# Substitutions in a minibinder against an ArnR1-like winged helix-turn-helix protein

The target was an ArnR1-like winged helix-turn-helix domain-containing protein from the TACK group.

Target sequence: MHRRKSGRSRLRIYLDVLEIVYREGGKVRFTKLLSESNIPYDRFLRYEDELERRGLISESRDGDARYVELTAEGAKFLEELRRMERFLRDLGLGL

Starting binder: SFREIRELIRRMLRRFIERLEEILEDGDGDNSEWFRELFEELEEILEERIRRLEREREEEEEEDD

Backbone model:
């Protein structure tokens, strides 16, 4: 049985998720974020909850749509994740 | 050398934690544990990747022809 890529670190997942929100202008529909992240729904909920609990993202609603927004702290966290990713990539590694 | 790469990575991780502590001031009291968990996971994963690269280099050096 082939499993999906094992071993995306939590930091790689956070980077991927926050990058999507950033590229969408700092605010993205929940379902689009879920789909583009390539994370199973139950695991996605846990990661999203952790990021929200830490104040790195926030959820909002506009009518029936749920949105995920990048906070100021989340943007700074993303900057640090990018710096780390570039550093590791230059060493021939990755997050 | 892979020893030097490990040293560079440890320095980078320490700086990363320092910056995270500035961003997420210890208001809740459990951010430090969260950072520690992230670091331990990352160190383990990167060490595994470094060991894989070491193994691949050794295999290339031992290849006969």
């Amino acid at each position: 049985m082939h499993r999906r890529k094992s071993g995306r670190s939590r930091l790689r997942i956070y980077l991927d998720v926050l990058e999507i929100v950033y590229r969408e202008g700092g605010k993205v529909r929940f379902t689009k974020l879920l789909s583009e992240s390539n994370i199973p729904y139950d695991r996605f909920l846990r990661y999203e909850d952790e990021l929200e609990r830490r104040g790195l993202i926030s959820e909002s609603r506009d009518g029936d749509a749920r949105y995920v927004e990048l906070t100021a702290e989340g943007a700074k966290f993303l900057e640090e994740l990018r710096r780390m990713e570039r550093f590791l990539r230059d060493l021939g590694l990755g997050l | 050398s892979f020893r030097e790469i490990r040293e560079l990575i440890r320095r980078m991780l320490r700086r990363f934690i320092e910056r995270l502590e500035e961003i997420l001031e210890d208001g809740d009291g459990d951010n430090s544990e969260w950072f520690r968990e992230l670091f331990e996971e990352l160190e383990e994963i990167l060490e595994e990747r470094i060991r894989r690269l070491e193994r691949e280099r050794e295999e290339e050096e031992e290849e006969d022809d």

All structures and binding changes described here were computed predictions, not measurements.

## Arg19 to His and Leu42 to Asn

In the starting binder, the first working design, Arg19 formed a salt bridge with target Glu80 near Arg83, and Leu42 lay against target Leu11 and Met84. With histidine and asparagine in their places, predicted binding was reduced, and the variant was dropped. His19 hydrogen-bonded to Glu80, while Asn42 retained only Leu11. Losing the charge pair or placing an amide on a hydrophobic surface could each have been responsible.

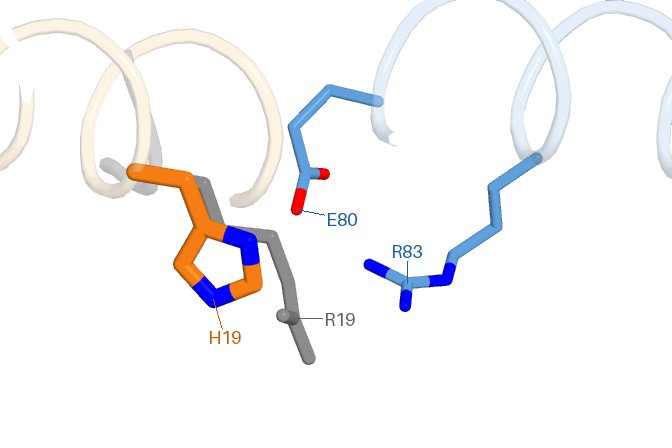
Binder Arg19 to His near target Glu80 and Arg83, with the old side chain gray, the new one orange and target residues blue. Dashes in these pictures mark polar contacts in a single prediction; the description keeps to bonds found in a majority of the models.

## Met12 to Ile, Glu25 to Gly and Glu37 to Ser

Binder Met12 covered target Met84, Phe87 and Leu88, Glu37 paired with target Arg10, and loop residue Glu25 had no lasting partner. Replacing all three left predicted binding unchanged, and the working design stood. Ile12 missed Leu88, Gly25 remained free, and Ser37 hydrogen-bonded to Arg10. New packing of binder Leu8 and Leu46 against target Leu91 and Leu93 may have balanced the losses.

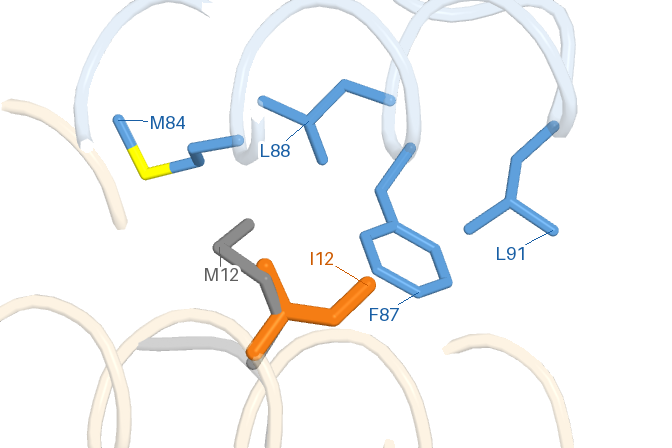
Binder Met12 to Ile beside target Met84, Phe87, Leu88 and Leu91.

## Glu37 to Ser and Leu38 to Ala

Serine again replaced the glutamate facing target Arg10, while alanine replaced binder Leu38, which rested on target Leu11. Computed binding held level, and neither substitution was kept. Ser37 hydrogen-bonded to Arg10 and Ala38 still reached Leu11. Binder Phe39 now met target Leu11 and Met84, perhaps making up for the smaller side chain.

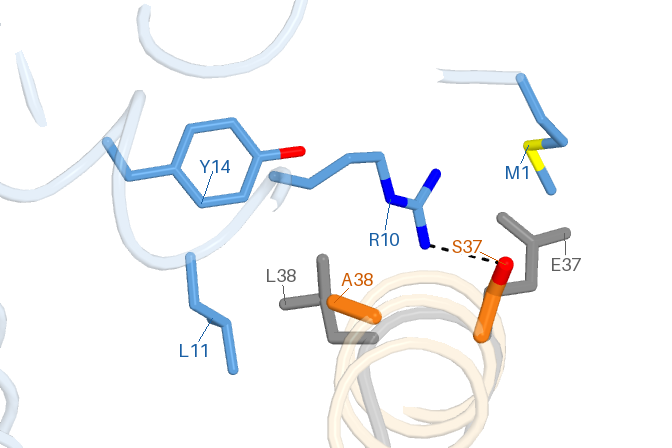
Binder Leu38 to Ala and Glu37 to Ser near target Arg10, Leu11 and Tyr14.

## Gly27 to Asp and Leu38 to Ala

The same truncation over target Leu11 came with aspartate at binder Gly27, a loop position without a stable contact. Predicted binding was essentially unchanged, so the working design remained. Asp27 found no partner, and binder Phe39 again joined Ala38 on Leu11. Leucine's bulk at position 38 therefore seemed dispensable.

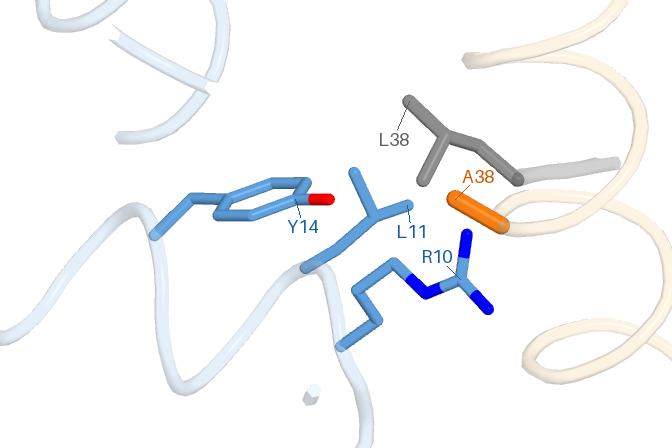
Binder Leu38 to Ala with target Arg10, Leu11 and Tyr14.

## Leu24 to Phe and Leu42 to Tyr

Aromatic rings replaced binder Leu24, which touched target Leu56 and Glu73, and binder Leu42, which touched target Leu11 and Met84. Computed binding went down, and both were discarded. Phe24 kept the same neighbors. Tyr42 left Met84 but reached target Ser9, Leu88 and Leu95 and hydrogen-bonded to the target's C-terminal backbone. These added contacts did not explain the decline, though the larger rings may have fitted poorly.

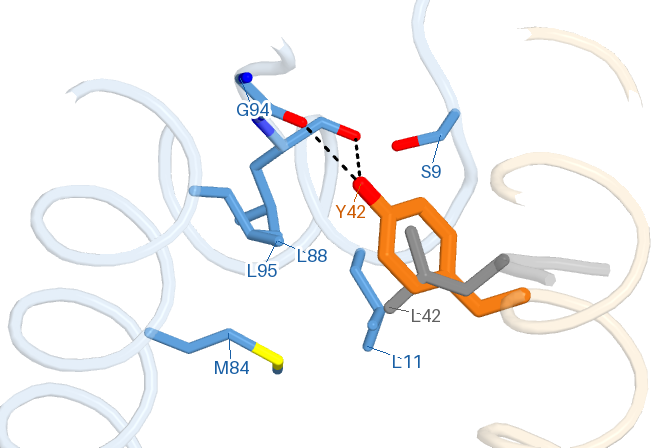
Binder Leu42 to Tyr among target Ser9, Leu11, Met84, Leu88, Gly94 and Leu95.

## Leu20 to Tyr and Ile45 to Val

Binder Leu20 sat against target Phe77, and binder Ile45 against target Ser9. Enlarging the first and shortening the second was expected to hurt, and the variant was set aside. Neither Tyr20 nor Val45 held a consistent contact, so lost packing on either helix was a plausible cause.

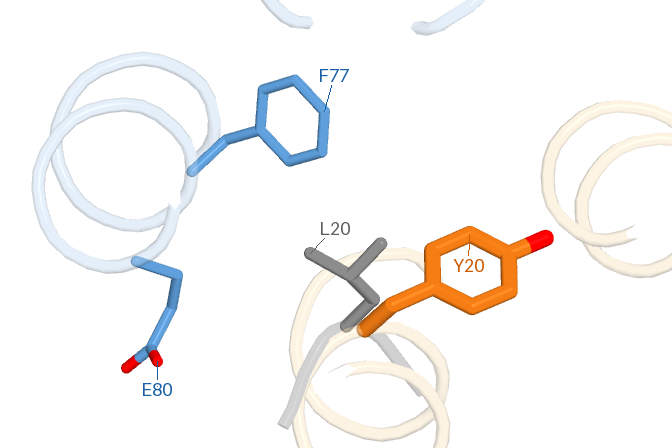
Binder Leu20 to Tyr near target Phe77 and Glu80.

## Ile23 to Val, Glu37 to Met and Ile50 to Val

Binder Ile23 leaned on target Glu73 and Lys76, Glu37 bridged to target Arg10, and Ile50 met target Leu93. Predicted binding was reduced by the three substitutions, and none was retained. Val23 lost Glu73, Met37 only grazed Arg10, and Val50 kept Leu93. The cost may have come from thinner packing at position 23 or from methionine's inability to replace the polar contact as serine had.

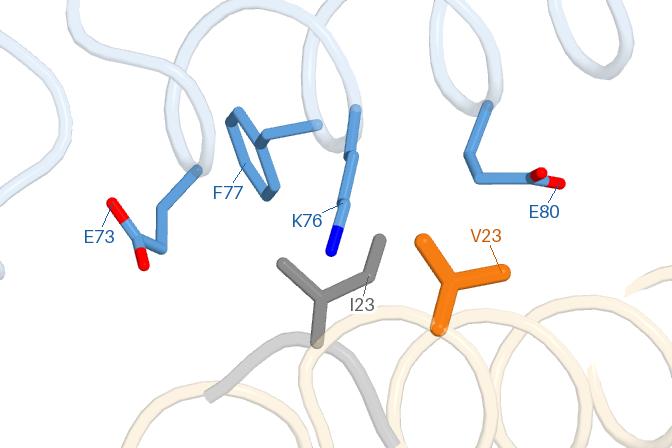
Binder Ile23 to Val beside target Glu73, Lys76, Phe77 and Glu80.

## Gly27 to Asp and Leu46 to Ile

Aspartate returned to the free loop position, and isoleucine replaced binder Leu46 against target Leu88. Computed binding scarcely moved, leaving the working design in place. Asp27 stayed clear of the target and Ile46 preserved the Leu88 contact, suggesting that this site accepted either branching pattern.

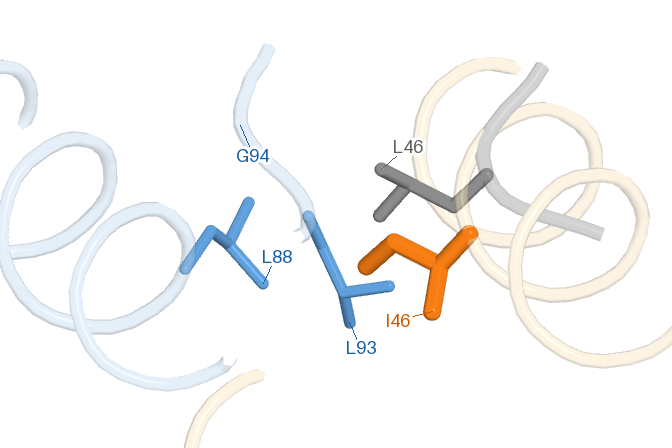
Binder Leu46 to Ile with target Leu88, Leu93 and Gly94.

## Met12 to Arg and Glu37 to Arg

Arginines replaced binder Met12, over target Met84, Phe87 and Leu88, and binder Glu37, the partner of target Arg10. The pair was expected neither to help nor to hurt and was not adopted. Arg12 still lay along Met84 and Phe87, presumably using its aliphatic stem. Arg37 sat near the like charges of target Arg10 and Arg54, which suggested that the original salt bridge mattered little.

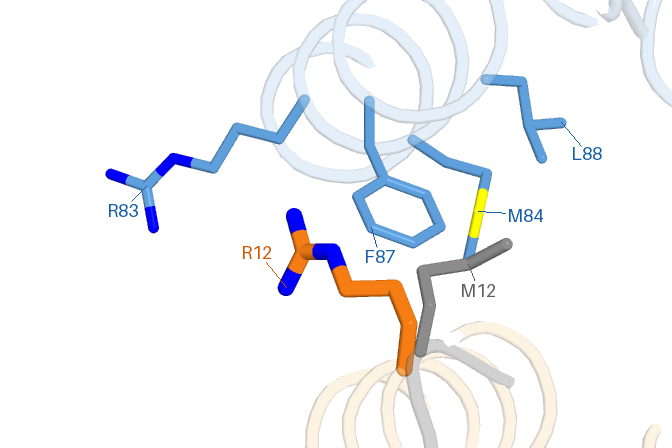
Binder Met12 to Arg near target Arg83, Met84, Phe87 and Leu88.

## Asn31 to Glu and Leu46 to Ser

Binder Asn31 hydrogen-bonded to target Arg54, and Leu46 contacted target Leu88. With glutamate and serine there, predicted binding was unchanged, and the variant went no further. Both new side chains merely brushed those partners. Binder Ile9 and Leu13 picked up target Phe87 and Met84, respectively, and may have compensated.

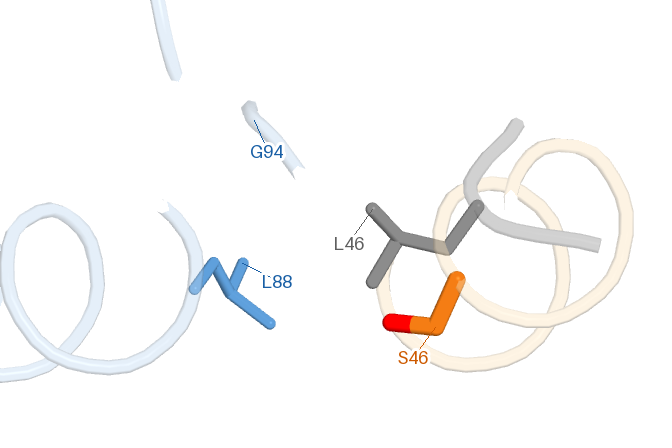
Binder Leu46 to Ser beside target Leu88 and Gly94.

## Glu41 to Met and Arg49 to Glu

Binder Glu41 made a salt bridge to target Arg10, while Arg49 hydrogen-bonded to the backbone of target Gly94 and Leu95. Computed binding went down when both were replaced, so the originals stayed. Met41 lay against target Arg10 and Leu11 without pairing charges, and Glu49 only skimmed target Leu93. Either loss could have mattered, since methionine is neutral and a carboxylate cannot donate hydrogen bonds to backbone oxygens.

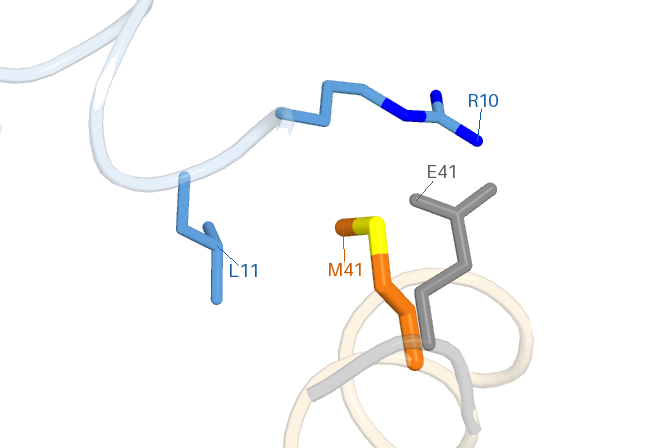
Binder Glu41 to Met with target Arg10 and Leu11.

## Glu37 to Ser and Arg49 to Gln

Serine replaced binder Glu37 opposite target Arg10, and glutamine replaced binder Arg49 at the backbone of target Gly94 and Leu95. Predicted binding was improved, and this variant became the working design. Ser37 hydrogen-bonded to Arg10, Gln49 kept a bond to Gly94 while packing against target Leu93, and binder Trp34 gained a hydrogen bond to target Tyr14. Earlier variants carrying Ser37 had been neutral, hinting at a role for glutamine, although no variant isolated it.

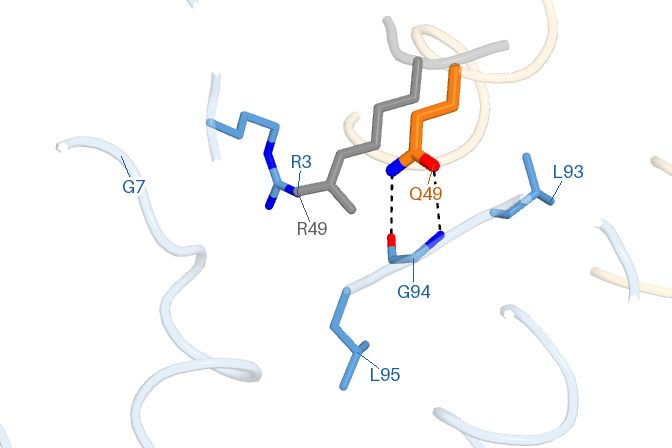
Binder Arg49 to Gln near target Leu93, Gly94 and Leu95.

## Phe16 to His, Trp34 to Tyr and Leu38 to Glu

In the new working design, Phe16 covered target Glu80, Leu81 and Met84, Trp34 nestled among target Tyr14, Glu50, Arg54 and Leu56, and Leu38 touched target Arg10 and Leu11. Making all three more polar sent computed binding sharply down, and the variant was rejected. The binder shifted, with His16 moving toward target Arg83 and Phe87, Tyr34 losing Leu56, and Glu38 lying against Arg10 and Leu11. New hydrogen bonds apparently could not repay the loss of hydrophobic surface.

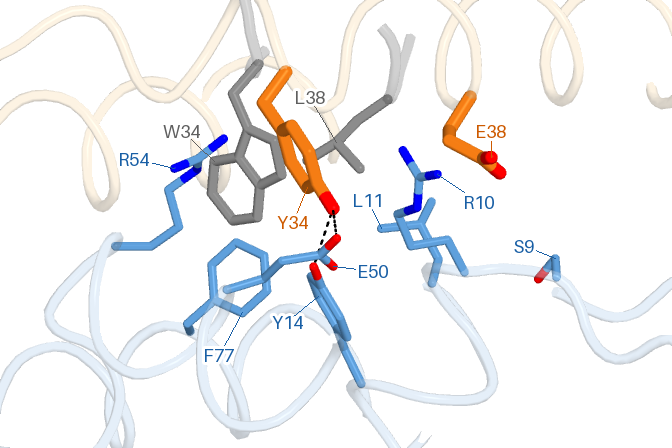
Binder Trp34 to Tyr and Leu38 to Glu among target Arg10, Leu11, Tyr14, Glu50 and Arg54.

## Ile9 to Met and Ile50 to Val

Both binder isoleucines touched target Leu93 at this stage. Exchanging them for methionine and valine left predicted binding about the same, and neither was carried forward. Met9 hardly reached Leu93, whereas Val50 maintained its contact. This made Val50 a less likely cause of the earlier decline alongside Val23 and Met37.

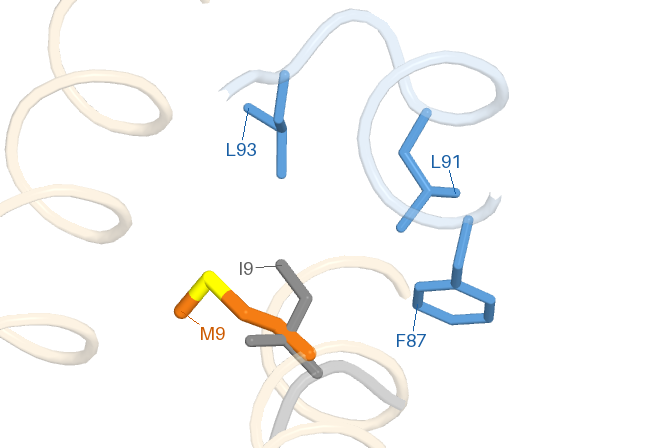
Binder Ile9 to Met beside target Phe87, Leu91 and Leu93.

## Leu24 to Ile and Leu38 to Lys

Binder Leu24 was now only loosely associated with target Arg54, Leu56 and Glu73, while Leu38 rested on target Arg10 and Leu11. Isoleucine and lysine together were expected to hurt and were not kept. Ile24 settled on Leu56, and Lys38 lay against target Arg10, Leu11 and Tyr14. Repulsion from Arg10 was a plausible cause, as was the loss of binder Trp34's hydrogen bonds to target Tyr14 and Glu50.

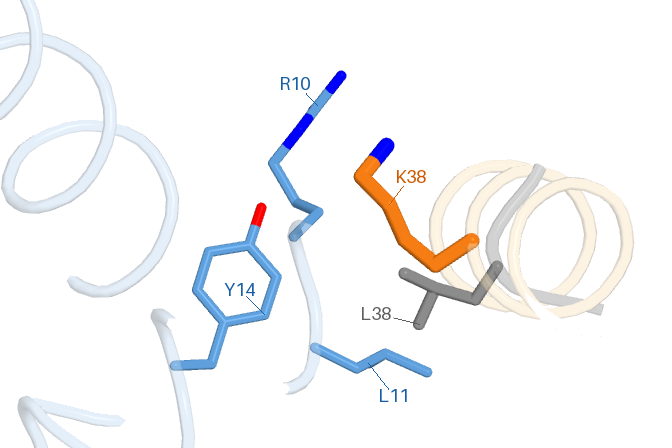
Binder Leu38 to Lys with target Arg10, Leu11 and Tyr14.

## Ile9 to Leu, Asn31 to Tyr and Trp34 to Glu

Binder Ile9 contacted target Leu93, Asn31 bonded to target Arg54, and Trp34 spanned target Tyr14, Glu50, Arg54 and Leu56. Predicted binding was reduced with the three replaced, and the working design stood. Leu9 kept its partner, Tyr31 lay on target Arg53 and Arg54, and Glu34 formed salt bridges to both. These probably could not replace the indole's broad packing, and binder Glu41 also lost its salt bridge to target Arg10.

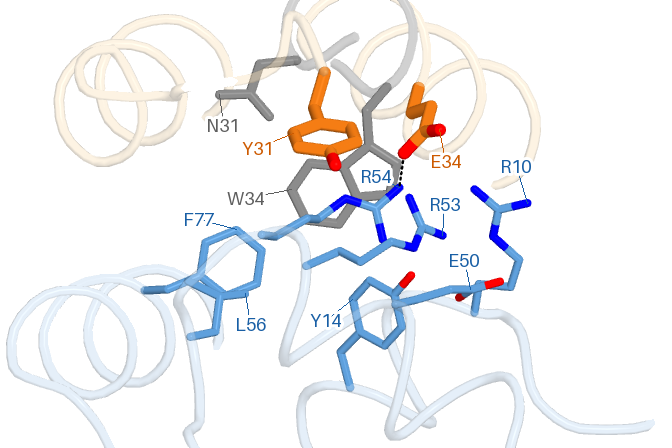
Binder Trp34 to Glu and Asn31 to Tyr near target Tyr14, Glu50, Arg53, Arg54 and Leu56.

## Glu41 to Lys and Leu42 to Ile

Binder Glu41 held target Arg10 through a salt bridge and a backbone hydrogen bond, and Leu42 touched target Leu11. With lysine and isoleucine, computed binding went down, and the variant was dropped. Ile42 still met Leu11, but Lys41 had no stable partner. The charge reversal seemed the likelier cause, consistent with the earlier Met41 variant.

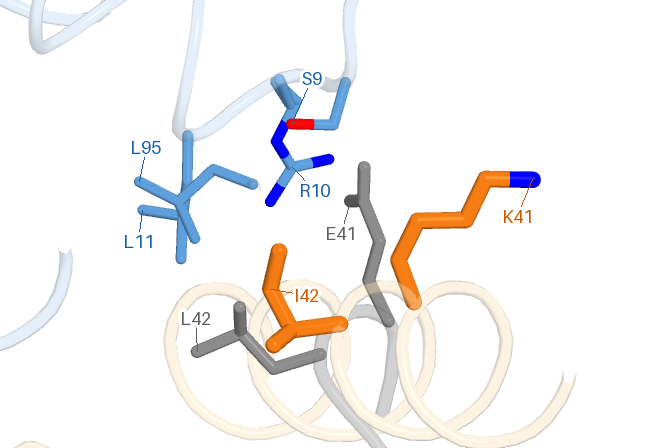
Binder Leu42 to Ile and Glu41 to Lys beside target Ser9, Arg10, Leu11 and Leu95.

## Phe35 to Met, Leu38 to Ala and Glu60 to Arg

Binder Phe35 and Glu60 had no persistent target contacts, while Leu38 lay on target Arg10 and Leu11. Computed binding went up with these substitutions, and all three were kept. Met35 reached target Phe77, Ala38 retained Leu11, and Arg60 stayed off the interface. Binder Ile9 gained target Phe87 and Leu91, while Phe16 traded target Glu80 and Leu81 for Arg83. A flexible methionine and a small alanine may have let the helices settle differently, but their contributions were not separated.

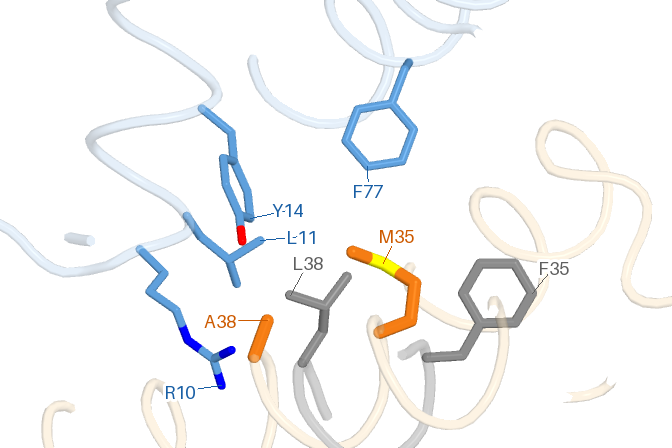
Binder Leu38 to Ala and Phe35 to Met with target Arg10, Leu11, Tyr14 and Phe77.

## The final design

That last variant was the best overall, with predicted binding greatly improved over the start and a confidently modelled interface. It carried Phe35 to Met, Glu37 to Ser, Leu38 to Ala, Arg49 to Gln and Glu60 to Arg.

Final binder: SFREIRELIRRMLRRFIERLEEILEDGDGDNSEWMRSAFEELEEILEEQIRRLEREREEREEEDD

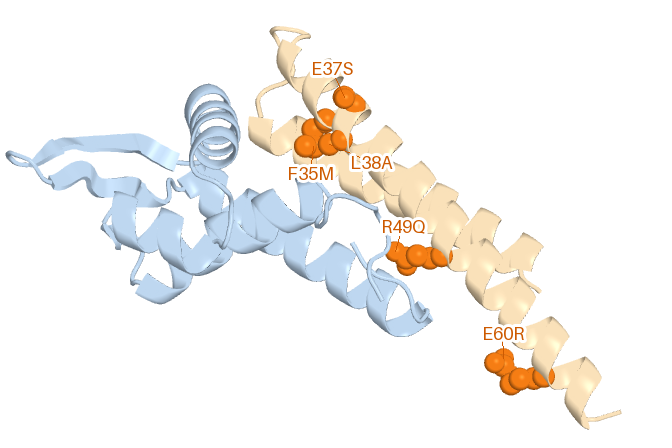
The final complex, with the target pale blue, the binder pale orange and side chains that differ from the start as orange spheres.

## What the predictions favored

The predictions favored two helices presenting a hydrophobic face, with binder Phe16 over target Met84 and Phe87, Leu20 and Met35 on target Phe77, Ile23 along target Glu73 and Lys76, and Leu42 on target Leu11 and Met84. They also favored a broad tryptophan ring at binder position 34, against target Tyr14, Arg54 and Leu56, and a nonpolar residue at 38, where alanine sufficed.

The preferred polar contacts were acidic Glu41 and small Ser37 at target Arg10, and neutral Gln49 at the target's C-terminal backbone. Binder positions 12 and 46 appeared tolerant. Because substitutions always came in groups, the cautions remained inferences: the predictions argued against either charge at 38, losing the acid at 41, swapping out Leu42, and making positions 16, 20 or 34 more polar, even in exchange for new hydrogen bonds or salt bridges.